# A nanobody against the UPF0178 protein XCC2288

The target was XCC2288 from Xanthomonas campestris pv. campestris: MNTPLPPGLAQIWVDADACPAVIRDILFRAAQRTGIPVTLVANHFLRTPTLAHVRALQVPGGPDAADDAIAERVNAGDLVVTQDIPLAARVLERGAAAVSPRGEPFSSDSIAERLSVRGFLEELRGAGVATGGPPALHARDRQAFAAQLDRWLARQSARS

The starting binder was a nanobody (VHH): EVQLLESGGGEVQPGGSLRLSCAASGFTLSDYLMSWYRQAPGKQREWVSVIYAGGITRYAESVKGRFTISRDNAKNTLYLQMSSLRAEDTAVYYCAKADFGGPPPYLYWGQGTLVTVKP

Structure prediction before any mutation:
Amino acid sequence: MNTPLPPGLAQIWVDADACPAVIRDILFRAAQRTGIPVTLVANHFLRTPTLAHVRALQVPGGPDAADDAIAERVNAGDLVVTQDIPLAARVLERGAAAVSPRGEPFSSDSIAERLSVRGFLEELRGAGVATGGPPALHARDRQAFAAQLDRWLARQSARS
Amino acid sequence: EVQLLESGGGEVQPGGSLRLSCAASGFTLSDYLMSWYRQAPGKQREWVSVIYAGGITRYAESVKGRFTISRDNAKNTLYLQMSSLRAEDTAVYYCAKADFGGPPPYLYWGQGTLVTVKP
């Protein structure tokens, strides 16, 4: 399903499987305030949104179907919310911005660093070393995400 | 029932100005992403400008600095102020409502208003 927006218009894509409810709530409030569309994408059933300017897009297929759907549809200048490093790399190449639900923006440098760290941690797990999982989301992460979203939103107001 | 009625088109000299209007009924215009599109004879319809529900505006590169999109929420009316008009601006101009949060992501179109920039 194609978005009705032409290239160059601002919109937000969300990798729904990687996005906590509290972060989705921040996005929904921003959509209501600004009217900038937010699309939640997953390869499985999504609950029907009840909010203006928010939609769900279920893309049937394998585990990469949602990532492919976002990468195929994203335009330069859009924002993508994801924890998936390969997806972030793909959307940056198309000129979009990417940010994690914890408020960490992606760049070419940070992607290379994160991939290197991820590979090292996978080696440690293979050797039986406990590496710890990601920490629970807390108020600092919410504030960081909101700040990054507000920065991107402010850039949309300055564009013409 | 959603209705969009464009007006304000006409003939104009190069360098001239026109203001297009789009009267909306059946919905609150300020709750939706609203756009102007245009279609020249024998060409595909192309996007011109947008105003988001929150007031952010965007313009196609070909019209930046010459066209201004605006709205009057009390009159439920969208406007396109066109200036420094050129022959290539000749087209039928359409108002469009984006129904992004509802059923199918379709644009709802008005009937269009013709703008002719004389050579």

Residues are numbered sequentially along each chain, not by an antibody scheme. The site comprised the target's N-terminal tail (M1 to A10), a helix end and loop (R33 to P37), a loop leading into a strand (A52 to Q58), and the C-terminal end (Q156 to S160).

In the starting binder, framework W47 and CDR2 V50 rested against target L9. Binder Y52 lay across target G35 to P37 and hydrogen-bonded to the backbone of target A10, while binder I56 and R58 met the C-terminal helix. D31 in CDR1 and F100 in CDR3 both reached target H53.

All structures and changes in binding described here came from computational prediction, not from laboratory measurement.

## CDR3 and the N-terminal tail

Step 1 made the CDR3 change L107S, which was predicted to be neutral. The leucine had no consistent partner on the target, and the serine only grazed target T3. With so little interaction on either side of the exchange, there was probably little to gain or lose. The starting design remained the running best.

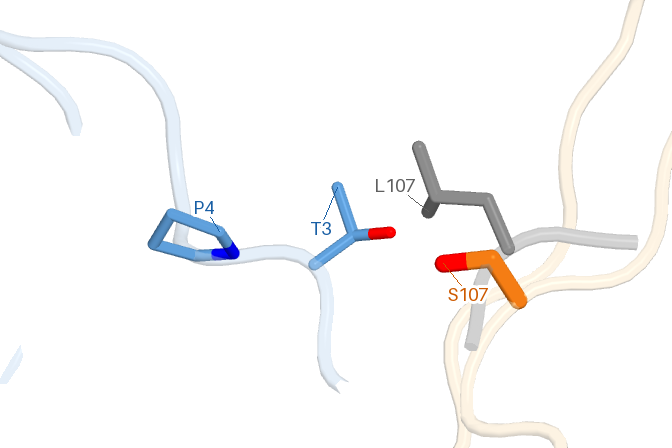
L107S is shown beside target T3 and P4, with the old side chain in gray, the new one in orange and target residues in blue. Each close-up shows one of several predicted models, with close polar atoms joined by dashes; the text goes by what most predictions agree on, which may be fewer bonds.

Step 2 combined P104N, P105I and L107H in CDR3, and predicted affinity was higher. The old residues had hardly engaged the target. Now binder N104 hydrogen-bonded to target N2, binder I105 paired its backbone with that of target T3 and leaned on target R55, and binder H107 paired its backbone with that of target M1 while resting on T3.

The loop thus held the tail much as one strand holds its neighbor. Proline has no amide hydrogen and restricts the main chain, so replacing the prolines may have permitted this pairing, although the step did not separate the contributions. All three changes were carried forward.

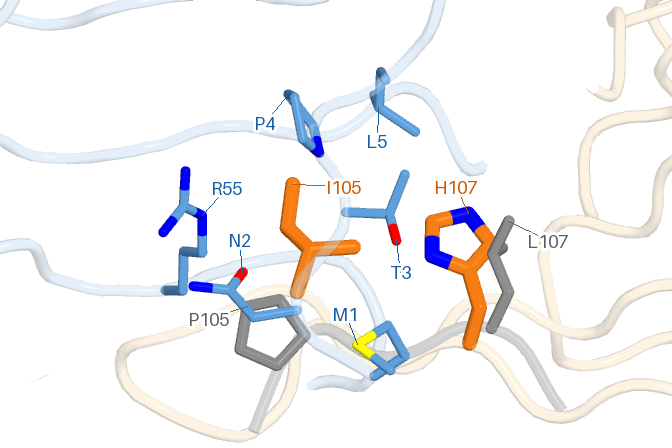
P105I and L107H are shown with target M1 to L5 and R55.

## CDR1, CDR2 and the helix ends

Step 3 introduced D31H in CDR1 with G54T and G55N in CDR2, and computed binding went down sharply. Previously, the backbone of binder D31 had bonded to target H53, and binder G54 had made a main-chain hydrogen bond with target T34, which binder G55 also brushed. Afterwards the binder could not be placed reliably. Glycine allows turns that other residues find strained, so CDR2 may have been distorted, but D31H could also have contributed. The changes were dropped.

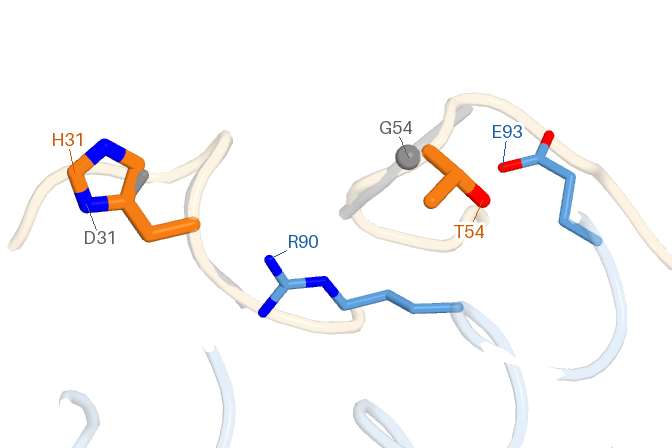
G54T and D31H are shown with target R90 and E93, with the old binder superimposed on the new pose.

Step 4, R58Q in CDR2, was predicted to be harmless but no improvement. In the running best, the arginine hydrogen-bonded to the backbone of target G8. Glutamine bonded instead to the backbones of target A10 and Q156 and to the Q156 side chain. Elsewhere, binder N104 lost its bond to target N2 and binder F100 left target H53, so gains and losses may have cancelled. The running best kept its arginine.

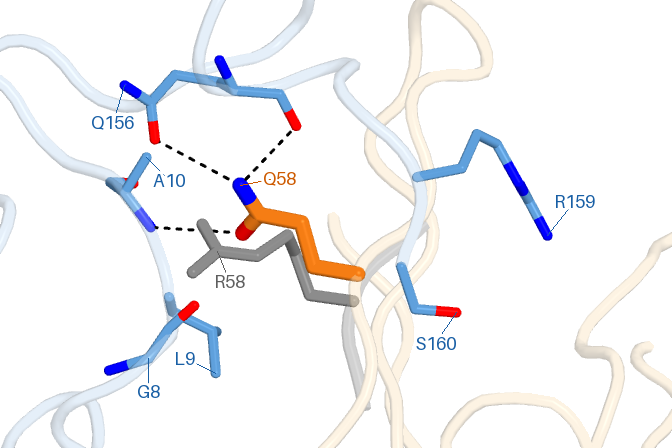
R58Q is shown between target G8 to A10 and target Q156, R159 and S160.

## Along the tail and the loop around target P37

Step 5 paired I105Q with H107W in CDR3 and was predicted to diminish binding. The tryptophan spread over target N2, T3 and L5 and bonded to the T3 backbone. The glutamine stayed against target R55 and bonded through its own backbone to target N2. However, the backbone-to-backbone bonds with target M1 and T3 disappeared, and binder L33 came away from target L9 and P37. Broader side-chain coverage apparently did not repay these losses, and neither change was kept.

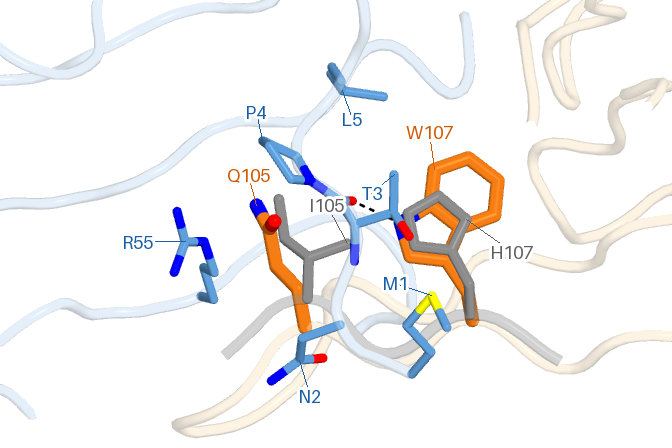
H107W and I105Q are shown with target M1 to L5 and R55.

Step 6, Y52F in CDR2, was predicted to be severely deleterious. The tyrosine had laid its ring on target G35, I36 and P37 and directed its hydroxyl to the backbone of target A10. With phenylalanine, no dependable binding arrangement emerged. Because the two residues differ only by that hydroxyl, its hydrogen bond probably served as an anchor, tying the base of the tail to the surface beneath the ring. Tyrosine was retained.

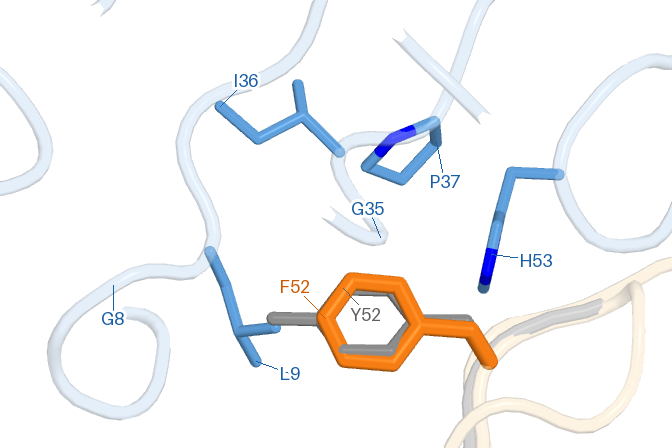
Y52F is shown with target G8, L9, G35 to P37 and H53, with the old binder superimposed on the new pose.

Step 7 brought G102P, N104T and H107A into CDR3, and predicted affinity was much lower. Binder position 102 made only glancing contact before and after. Threonine lacked the asparagine's hydrogen bond to target N2, while alanine kept the backbone bond to target M1 but no longer covered T3. Binder D31 and F100 also lost hold of target H53. A looser grip on the tail and a stiffer loop were both plausible causes, and the set was discarded.

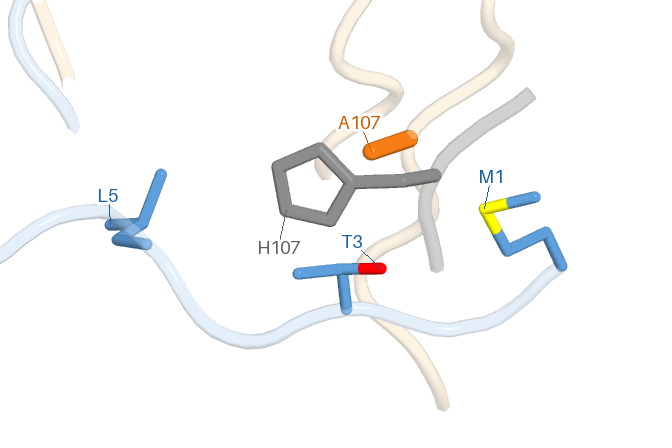
H107A is shown with target M1, T3 and L5.

Step 8 made the single change I105P, which was predicted to be very harmful. Proline still lay against target R55 and also met target L5, but the backbone bond to target T3 was gone. So were the bond from binder N104 to target N2 and the contacts of binder W47 with target G8 and L9. This reversal isolated one part of step 2 and suggested that position 105 needed a main chain able to pair with the tail, which nonpolar contact could not replace. Isoleucine stayed.

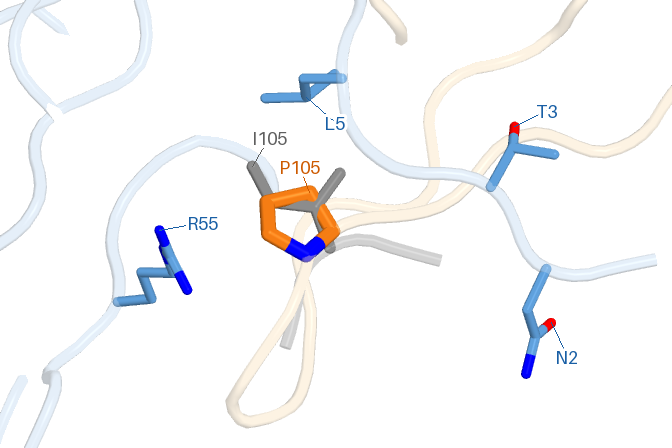
I105P is shown with target N2, T3, L5 and R55.

With step 9, G55S in CDR2, computed binding went down. The glycine had only skimmed target T34, and the serine found no lasting contact. Farther away, the backbone of binder P103 lost its bond to target R55. The local contacts did not explain the result, though the CDR2 turn may favor a conformation that is easier for glycine. The change was not kept.

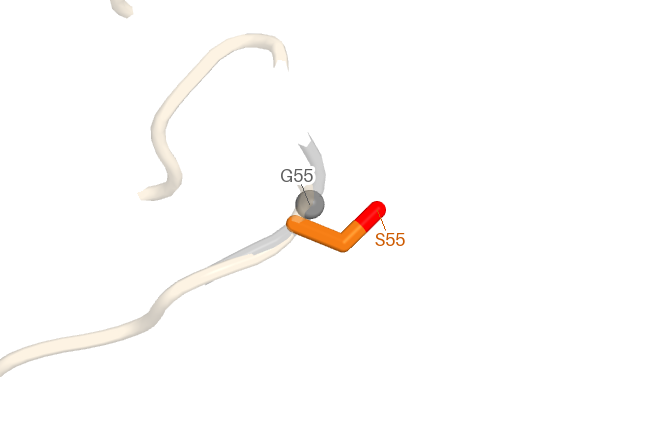
G55S is shown with no target residue near enough to be drawn.

Step 10, H107I in CDR3, was predicted to be deleterious. Histidine had rested on target T3 with its backbone bonded to target M1, whereas isoleucine made no stable contact. Binder I105 also lost its backbone bond to target T3. The side chain at 107 therefore seemed to influence how the neighboring main chain met the tail, and isoleucine, like the original leucine, offered bulk without engaging it. Histidine remained.

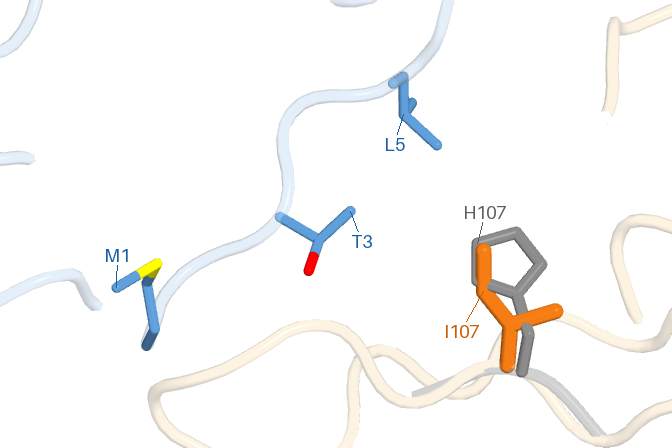
H107I is shown with target M1, T3 and L5.

## CDR2 between target L9 and the C-terminal end

Step 11 combined A53T, T57L and R58D in CDR2 and was predicted to diminish binding greatly. Binder A53 had sat lightly against target T34, G35 and H53, binder T57 had just reached target S160, and binder R58 had bonded to the backbone of target G8. The variant's position on the target was too uncertain for new contacts to be read. Crowding at binder position 53 or the shorter, acidic side chain at 58 might have been responsible, but no cause was isolated. The running best stood.

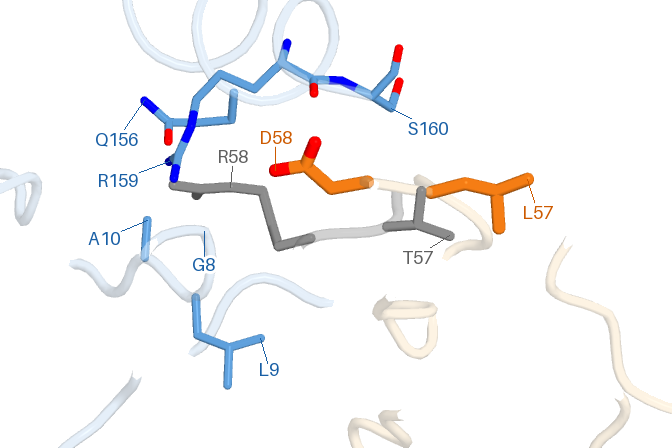
R58D and T57L are shown with target G8 to A10, Q156, R159 and S160.

After step 12, V50I in CDR2, predicted affinity was far lower. Isoleucine touched target L9 as valine had, and binder Y52 gained contact there, but binder L33 and W47 both lost theirs. Binder L33, W47 and V50 had together cradled the target leucine. One extra methylene group probably overfilled that cradle and held the leucine away from its other partners. Valine was retained.

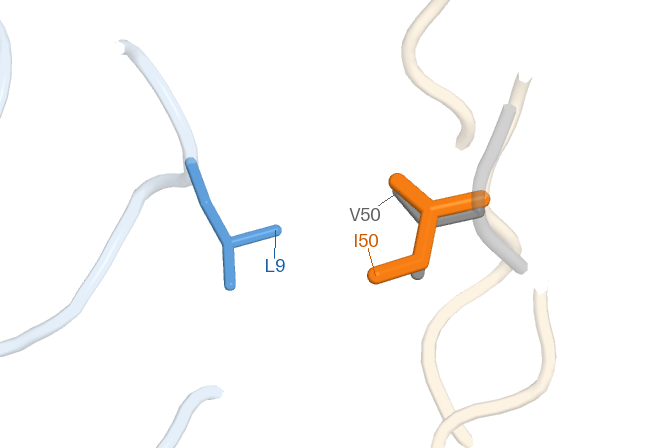
V50I is shown against target L9.

## The target strand and the C-terminal helix

Step 13 joined Y59N in CDR2 to P103Q in CDR3, and the pair was predicted to be slightly beneficial. Binder position 59 gave up a marginal contact with target S160. At binder position 103, glutamine preserved the backbone bond to target R55 and extended along the strand, lying against target Q58 and hydrogen-bonding to its backbone. A long amide side chain suits exposed main-chain groups, which may explain the gain, though Y59N could have shared in it. Both changes entered the running best.

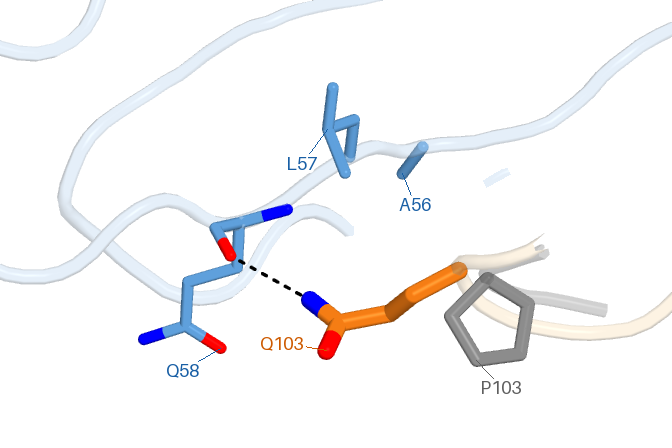
P103Q is shown with target A56, L57 and Q58.

Step 14 applied G102P, Q103P and N104T to CDR3, and computed binding went down. Proline at 103 kept the backbone bond to target R55 but lost the interactions with target Q58. Threonine at 104 maintained a hydrogen bond to target N2, unlike in step 7, and binder position 102 remained peripheral. The shorter reach along the strand was a plausible cause, as was the rigidity of adjacent prolines. None of the changes was adopted.

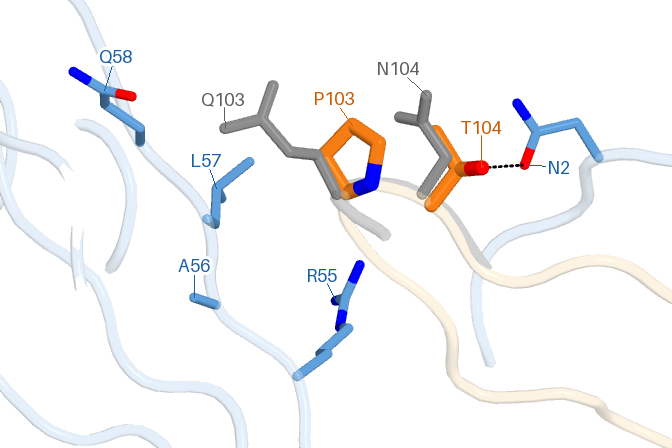
Q103P and N104T are shown with target N2 and R55 to Q58.

Step 15 made R58Q in CDR2 of the updated running best and was predicted to boost binding slightly. Here the arginine had bonded to target Q156 and the G8 backbone, but it also lay against the positively charged target R159. Glutamine kept a bond to Q156 and the contact with R159, and bonded to the backbone of target A10 in place of G8.

Relief of charge repulsion was a likely reason. It would also fit the neutral prediction in step 4, where the running best had not shown that close approach of like charges. This time the change was carried forward.

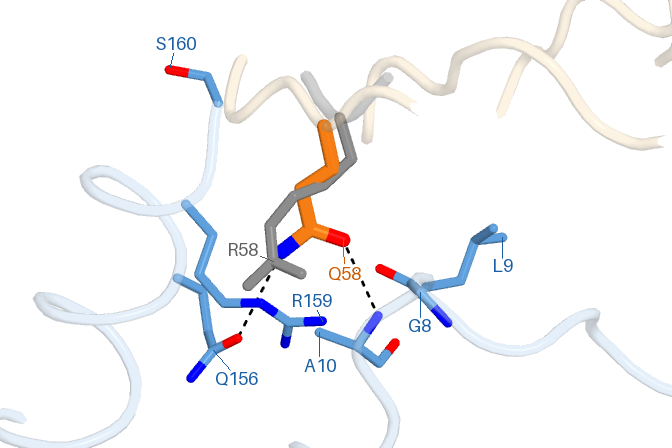
R58Q is shown with target G8 to A10, Q156, R159 and S160.

Step 16 combined Q103D, I105V and H107A in CDR3 and was predicted to be strongly harmful. Aspartate still touched target L57 but no longer reached target Q58. Valine kept the backbone bond to target T3 but lost target R55, and alanine touched target T3 without the backbone bond to M1. Shortening all three side chains seemed to loosen the loop from both strand and tail, although the loss could not be assigned to any one of them. The changes were discarded.

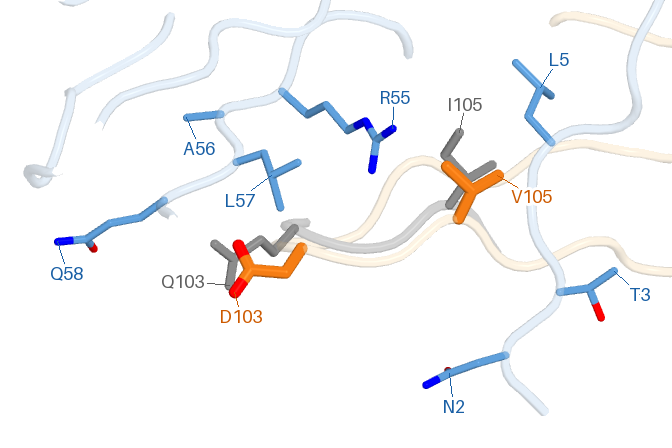
I105V and Q103D are shown with target N2, T3, L5 and R55 to Q58.

## The interface as a whole

The best design overall came from step 15 and carried R58Q, Y59N, P103Q, P104N, P105I and L107H. Its predicted binding was far better than that of the starting nanobody, and its interface was modelled with confidence.

Its sequence was: EVQLLESGGGEVQPGGSLRLSCAASGFTLSDYLMSWYRQAPGKQREWVSVIYAGGITQNAESVKGRFTISRDNAKNTLYLQMSSLRAEDTAVYYCAKADFGGQNIYHYWGQGTLVTVKP

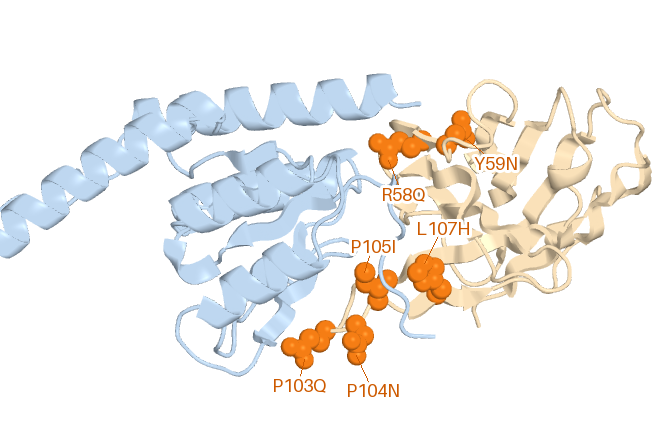
The whole final complex is shown with the target in pale blue, the binder in pale orange and the side chains that differ from the start as orange spheres.

The predictions favored a closely fitted center. Binder L33, W47 and V50 surrounded target L9, with valine much preferred to isoleucine at 50. Binder position 52 needed tyrosine, with its ring on target G35 to P37 and its hydroxyl at target A10. Glycine was preferred at binder position 55 and perhaps at 54, which was never changed alone. At binder position 58, near target R159, neutral glutamine matched or slightly bettered arginine.

In CDR3, the predictions favored a main chain paired with the target's tail, supported by isoleucine at 105 and histidine at 107. Amide side chains at binder positions 103 and 104 suited target Q58 and N2, although that evidence came only from combined changes. The substitutions to avoid, by the same predictions, were proline at 105, isoleucine at 107, joint shortening of the CDR3 contact residues, extra bulk at 50 or in the CDR2 turn, and loss of the Y52 hydroxyl.